The target is a ketosteroid isomerase homolog from Nocardiaceae.

Target sequence: MGARRFPVVAVLVLAAASGCADEYAASPEPGRDEASIVDALNQWPRDFANKDVAAVCSLFAPDVVVIYPGTEDRNYDATCAQFQRVLTVPDRTFTYAAPEIAEVLVDGDLAAVRLVWPLTVTDASGTVLESVRESGVDVFRRQPDGSWKIHVSHAFPLTE

Starting minibinder sequence: GDEEVRRYARDWLERVYRRIRREHPEATPEEVAEMMIEEMREVLKGKYAGQRAIWYEVLDEVHDEEERKRQ

Backbone model:
């Protein structure tokens, strides 16, 4: 007989462990999901600055729709091709600063982020040719591997 | 698509270049490019904002080609 003496202690331990796990401290700290989303958004301008097309594209889900005034909606392939073009324009540098994140809403496997992306265009000498603030909403969806990717991006340039 | 946008941008920027040269016959090549960028910037505030990379590429192509013809 597996006379391991089921420790009476084992039974008592089960009872004792219950109270501390009730996560009454489930106070609304930024969730792990919110932190992951914010980290991905803050990393994206750095990947863009490094001209890392694969990393830049990887923020977007395979079924993404990117919506911008005056252009056709872009699927993943069209969005990634656009980033490739932007990152390879001769004698021009497109630079995004860290996004100004106004709001992050997470509910289950969906999230919505309201933000502004500061964009500058410079020439080969470093002269700023254009400064644009792009406002919008990014809808994120949790992927099968647990990562968060943009499912819908709806953005527009702010005019002053 | 992208090819249609490039064709439109080229036609537009060629017309802008010719007008600038007529209106500013003494402008340097750099001054002409600056004026072309200034006009293009207004277009890029509107419906072509999502295609600014194409427009910058085409601007440089047009400017280089037209300046070369002036030699």
């Amino acid at each position: 007989m597996g006379a391991r003496r089921f420790p009476v202690v084992a039974v008592l331990v089960l009872a004792a462990a219950s109270g501390c796990a009730d996560e009454y401290a489930a106070s609304p700290e930024p969730g792990r999901d919110e932190a992951s989303i914010v980290d991905a958004l803050n990393q994206w301008p750095r990947d863009f600055a490094n001209k890392d097309v694969a990393a830049v594209c990887s923020l977007f889900a395979p079924d993404v729709v990117v919506i911008y005034p005056g252009t056709e909606d872009r699927n993943y392939d069209a969005t990634c091709a656009q980033f490739q073009r932007v990152l390879t324009v001769p004698d021009r540098t497109f630079t995004y600063a860290a996004p100004e994140i106004a709001e992050v809403l997470v509910d289950g496997d969906l999230a919505a982020v309201r933000l502004v992306w500061p964009l500058t265009v410079t020439d080969a000498s470093g002269t700023v040719l254009e400064s644009v603030r792009e406002s919008g909403v990014d809808v994120f969806r949790r992927q099968p591997d647990g990562s968060w990717k943009i499912h819908v991006s709806h953005a527009f340039p702010l005019t002053e | 698509g992208d090819e249609e946008v490039r064709r439109y941008a080229r036609d537009w920027l060629e017309r802008v270049y010719r007008r600038i040269r007529r209106e500013h016959p003494e402008a340097t090549p750099e001054e002409v490019a600056e004026m072309m960028i200034e006009e293009m910037r207004e277009v890029l505030k509107g419906k072509y904002a999502g295609q600014r990379a194409i427009w910058y590429e085409v601007l440089d192509e047009v400017h280089d080609e037209e300046e070369r013809k002036r030699q």

All structures and changes in binding described here are computational predictions, not laboratory measurements.

The binder bearing Y56I is predicted to engage the target far less tightly than the starting sequence does. Tyr56, on the binder's third helix, lies against target Arg92, Val121 and Leu129 and hydrogen-bonds to Glu130. Isoleucine is hydrophobic but lacks the ring's reach and polar tip, which may explain why the mutant has no reliable placement on the target.

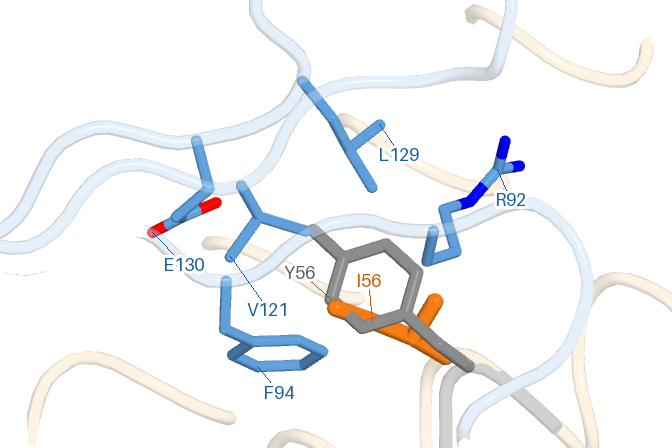
Y56I, with the old side chain in gray, the new one in orange, and target Arg92, Phe94, Val121, Leu129 and Glu130 in blue. Dashes in these pictures mark polar contacts in a single prediction; the text counts only contacts that most of the models share.

As far as predicted binding goes, R6W+A53V is strongly detrimental. Binder Arg6, on the first helix, sits near the like charge of target Arg85, while Ala53, on the third, nestles against target Arg85 and Val86. The mutant yields no trustworthy complex. Added bulk may outweigh any relief of charge repulsion, but neither mutation can be singled out.

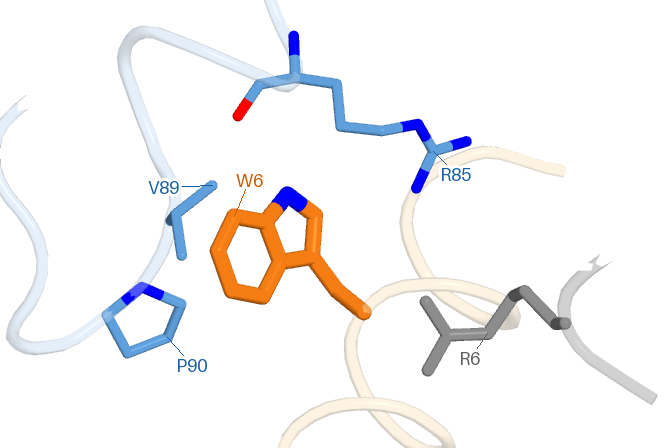
R6W laid onto the parent's pose, near target Arg85, Val89 and Pro90.

With I54W in place, the binder is expected to bind much worse. Ile54, on the third helix, rests against target Arg85. The mutant cannot be positioned with confidence, so it is only an inference that the broad indole fits poorly there.

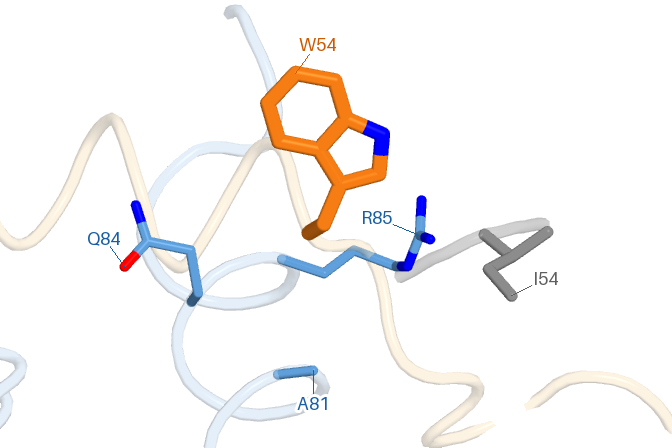
I54W laid onto the parent's pose, beside target Ala81, Gln84 and Arg85.

In the case of D2W+R52Y, computed binding suffers severely. Asp2, on the binder's first helix, forms a salt bridge with target Arg85. Arg52, on its third helix, pairs with target Glu130 and leans on Phe94. Neutral aromatics cannot preserve either charge pairing, a possible reason that no convincing complex emerges, although their separate effects are unknown.

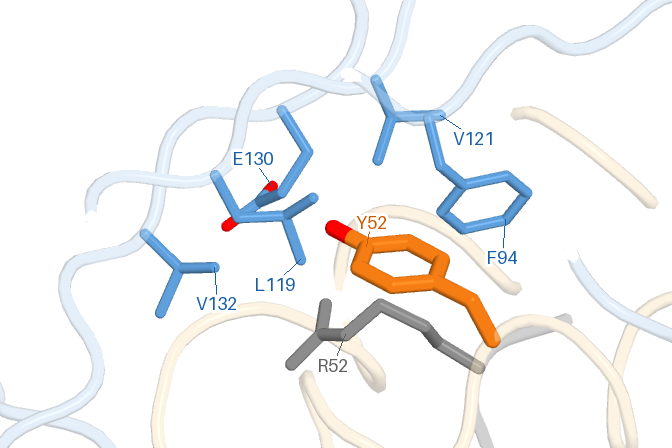
R52Y among target Phe94, Leu119, Val121, Glu130 and Val132.

With Y56D installed, the design is predicted to be a far inferior binder. As with isoleucine at this position, its placement is uncertain. Aspartate could in principle pair with target Arg92, but it probably leaves the target's Val121 and Leu129 uncovered while bringing negative charge near Glu130.

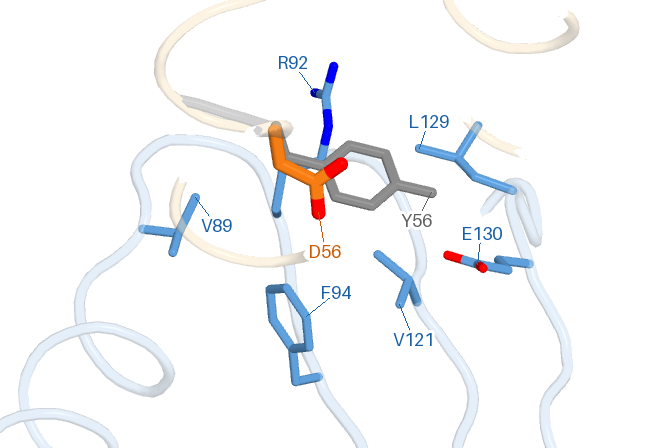
Y56D laid onto the parent's pose, with target Arg92, Val121, Leu129 and Glu130.

The mutant carrying A53W+Y56S is modelled as engaging the target far less tightly than the parent sequence does. Tryptophan puts a large ring where alanine meets target Arg85 and Val86, and serine removes the ring that covers target Arg92 and Val121. No dependable binding mode results, and either change could be responsible.

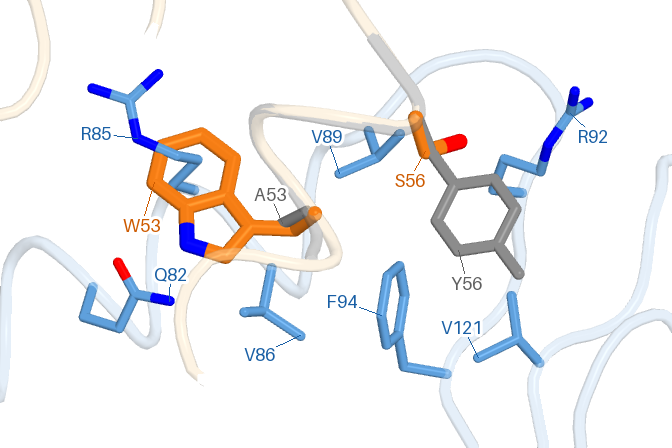
A53W+Y56S laid onto the parent's pose, with target Arg85, Val86, Arg92 and Val121.

For predicted binding, G1S+D60N is beneficial, and this mutant becomes the parent sequence. Binder residue 1 makes no persistent target contact as glycine or serine. On the third helix, Asp60 forms a salt bridge with target Arg92, whereas Asn60 hydrogen-bonds to both that arginine and the backbone of target Pro90. An amide can donate a hydrogen bond to a backbone carbonyl, which a carboxylate cannot. This offers a plausible explanation, though D60N is not tested apart from G1S.

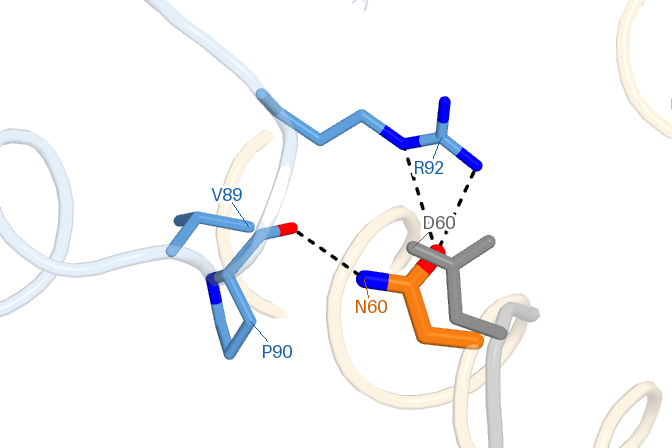
D60N beside target Val89, Pro90 and Arg92.

Once E57S is introduced, the binder is expected to bind much worse. Glu57, on the third helix, lies along target Arg85 and Val89 and forms a salt bridge with the arginine. Serine is short and uncharged, so it presumably supplies neither the packing nor the pairing, and the mutant has no well-defined position on the target.

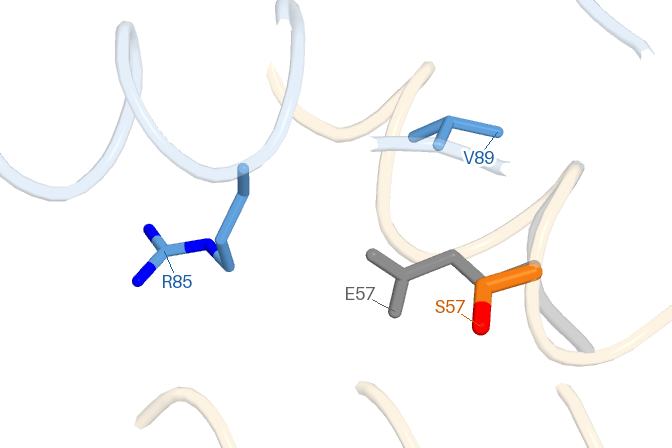
E57S beside target Arg85 and Val89.

With Q51Y, computed binding improves, and the mutation is carried forward. Gln51, in the loop before the binder's third helix, hydrogen-bonds to the backbone of target Gly70; Tyr51 instead rests on target Thr71. The backbone hydrogen bonds from binder Lys47 to target Gly70 and from binder Gly50 to target Pro69 disappear, as does the contact of binder Ala49 with target Pro157. Ring packing against this target loop appears to be worth more than the contacts surrendered.

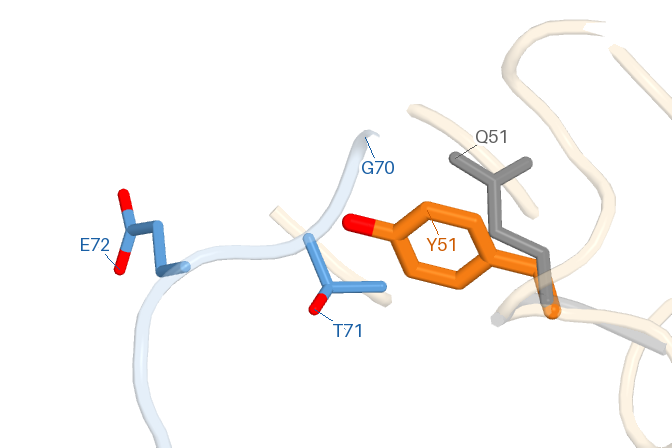
Q51Y beside target Gly70, Thr71 and Glu72.

Installing E57R is predicted to give a far inferior binder. It replaces the carboxylate that pairs with target Arg85 by a like charge, and no credible complex is obtained. Repulsion may contribute, but since neutral serine also fares badly, loss of the glutamate's own contacts is the simpler inference.

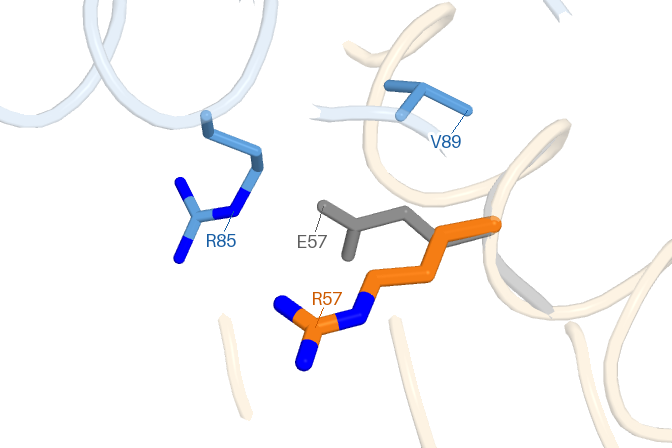
E57R laid onto the parent's pose, near target Arg85 and Val89.

The binder bearing E38K is predicted to engage the target more tightly than the parent sequence does, and takes its place. Position 38, on the second helix, has no lasting contact with the target before or after the charge reversal, so the contacts do not explain the gain.

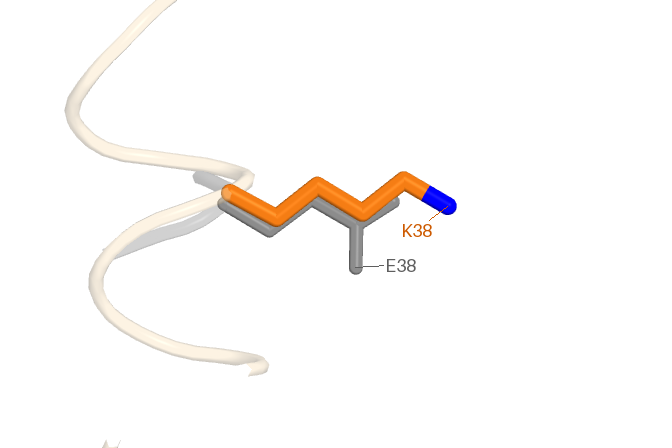
E38K, with no target residue close enough to be drawn.

In terms of modelled binding, G50V is detrimental. Gly50, in the binder's loop, hydrogen-bonds through its backbone to target Gln82, while Val50 instead presses against Gln82 and Val86. Binder Tyr48 and Arg52 gain contact with target Tyr68 and Val132, respectively, and binder Ala53 exchanges target Arg85 for Phe94. The extra packing brings no net benefit, perhaps because the branched side chain costs the hydrogen bond and alters the seating of the adjoining helix.

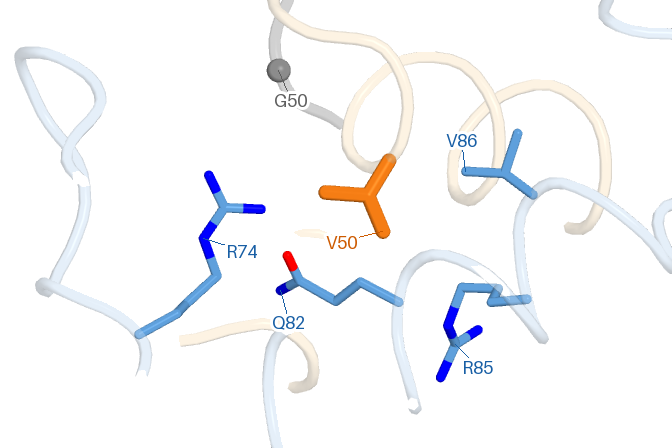
G50V, with the parent laid onto the mutant's pose, near target Arg74, Gln82, Arg85 and Val86.

With Y51Q+N60D in place, the binder is expected to bind much worse. Binder Gln51 regains its hydrogen bond to target Gly70, some neighbouring loop contacts return, and binder Asp60 again pairs with target Arg92. However, the contacts with target Thr71 and Pro90 vanish, along with the salt bridge from binder Glu57 to target Arg85. Because the binder retains Ser1 and Lys38, this double reversion supports the value of Tyr51 and Asn60 together, without apportioning it.

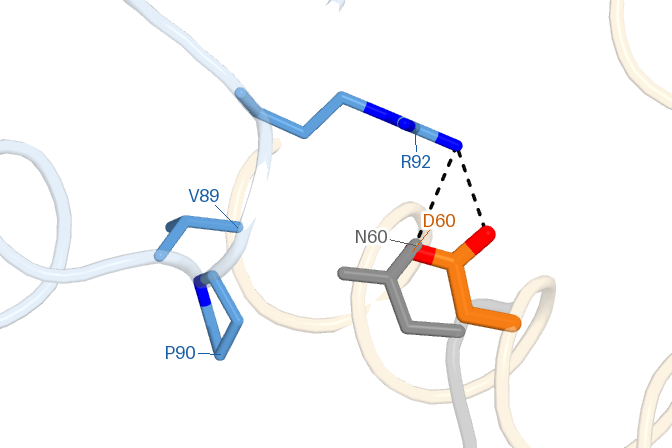
N60D beside target Val89, Pro90 and Arg92.

In the case of Y51Q+Y56W, predicted binding is essentially unaffected, and the parent sequence is kept. Binder Gln51 again trades packing on target Thr71 for a hydrogen bond to Gly70. Binder Trp56 preserves the contacts with target Arg92 and Val121 and the hydrogen bond to Glu130, and also reaches Phe94 and Leu129. Like tyrosine, and unlike the other replacements tried here, tryptophan combines an aromatic surface with a hydrogen-bond donor. It may even offset the loss of Tyr51, but it is not tested alone.

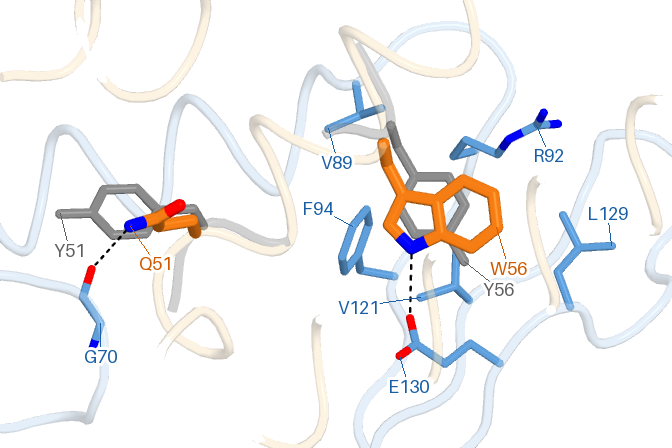
Y51Q+Y56W with target Gly70, Arg92, Phe94, Val121, Leu129 and Glu130.

With R41F installed, the design is computed to be a far inferior binder. Arg41, on the second helix, lies against target Glu130 and hydrogen-bonds to the backbone of Leu129. Phenylalanine touches both residues but has no side-chain donor or charge, suggesting that this target strand needs a polar partner as well as packing.

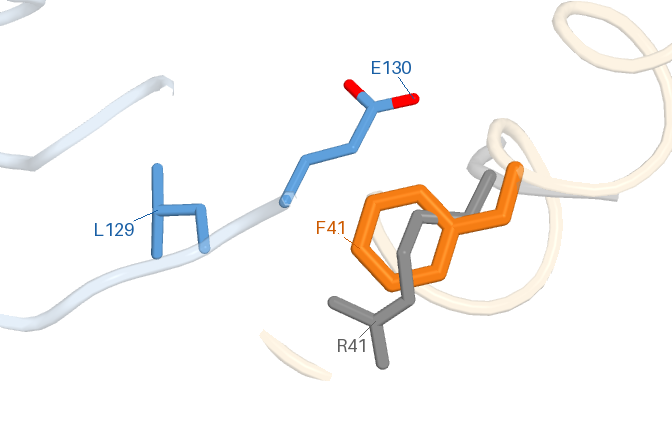
R41F beside target Leu129 and Glu130.

The L44K mutant is predicted to hold the target far less tightly than the parent sequence does. Leu44, on the binder's second helix, only grazes target Glu130, and Lys44 only brushes target Thr159. The binder's loop gains hydrogen bonds to the backbone of target Gly70 and Glu72, while its Tyr56 loses packing against target Glu130. These changes hardly explain so large a loss; the leucine may instead support the binder's own fold.

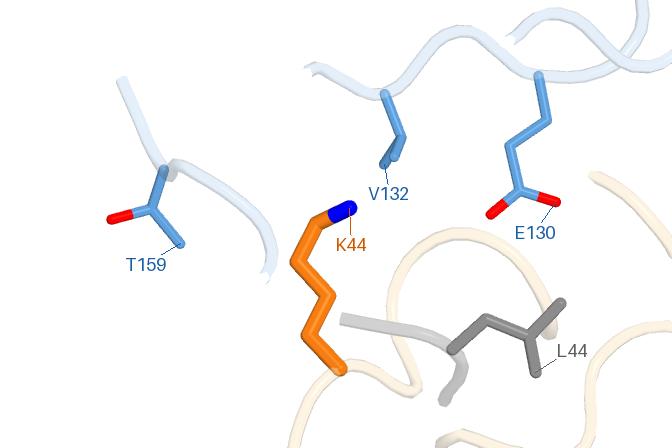
L44K near target Glu130, Val132 and Thr159.

As far as computed binding goes, I37R+R52M is strongly detrimental. Ile37, on the second helix, contacts target Leu129, whereas Arg37 approaches the like charge of target Arg92. Binder Met52 packs against target Phe94, Val121 and Glu130 but cannot keep the salt bridge to the last. The binder shifts: its Tyr48 settles against target Tyr68, Thr71 and Arg74, its Tyr51 leaves target Thr71, and its Tyr56 loses the hydrogen bond to target Glu130. Both electrostatic changes could contribute.

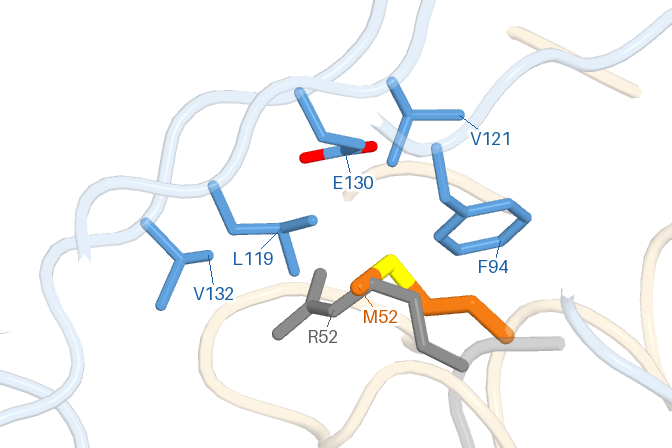
R52M among target Phe94, Leu119, Val121, Glu130 and Val132.

The best design overall carries G1S+E38K+Q51Y+D60N. Its interface is modelled with confidence, and it is predicted to bind far better than the starting sequence.

Final sequence: SDEEVRRYARDWLERVYRRIRREHPEATPEEVAEMMIKEMREVLKGKYAGYRAIWYEVLNEVHDEEERKRQ

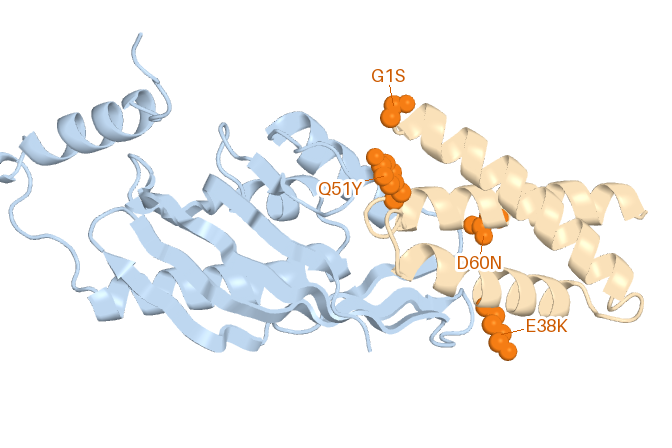
The final complex, with the target in pale blue, the binder in pale orange and the side chains changed by G1S+E38K+Q51Y+D60N as orange spheres.

The predictions favor a binder whose third helix carries the interface. Position 56 calls for a large aromatic with a hydrogen-bond donor, tyrosine or possibly tryptophan, to cover target Arg92 and Val121 and reach Glu130. Glutamate at 57 suits target Arg85, as does isoleucine at 54. On the less direct evidence of paired mutations, the helix also benefits from arginine at 52 opposite target Glu130, a small residue at 53, and an amide at 60 beside target Pro90 and Arg92. Elsewhere in the binder, the predictions favor glycine at 50, tyrosine at 51 against target Thr71, and arginine at 41 against the backbone of target Leu129, together with lysine at 38 and leucine at 44 for reasons the contacts leave open. They disfavor a small or aliphatic residue at 56, added bulk at 50 or 54 and perhaps 53, and removal of the charged partners of target Arg85 and Glu130.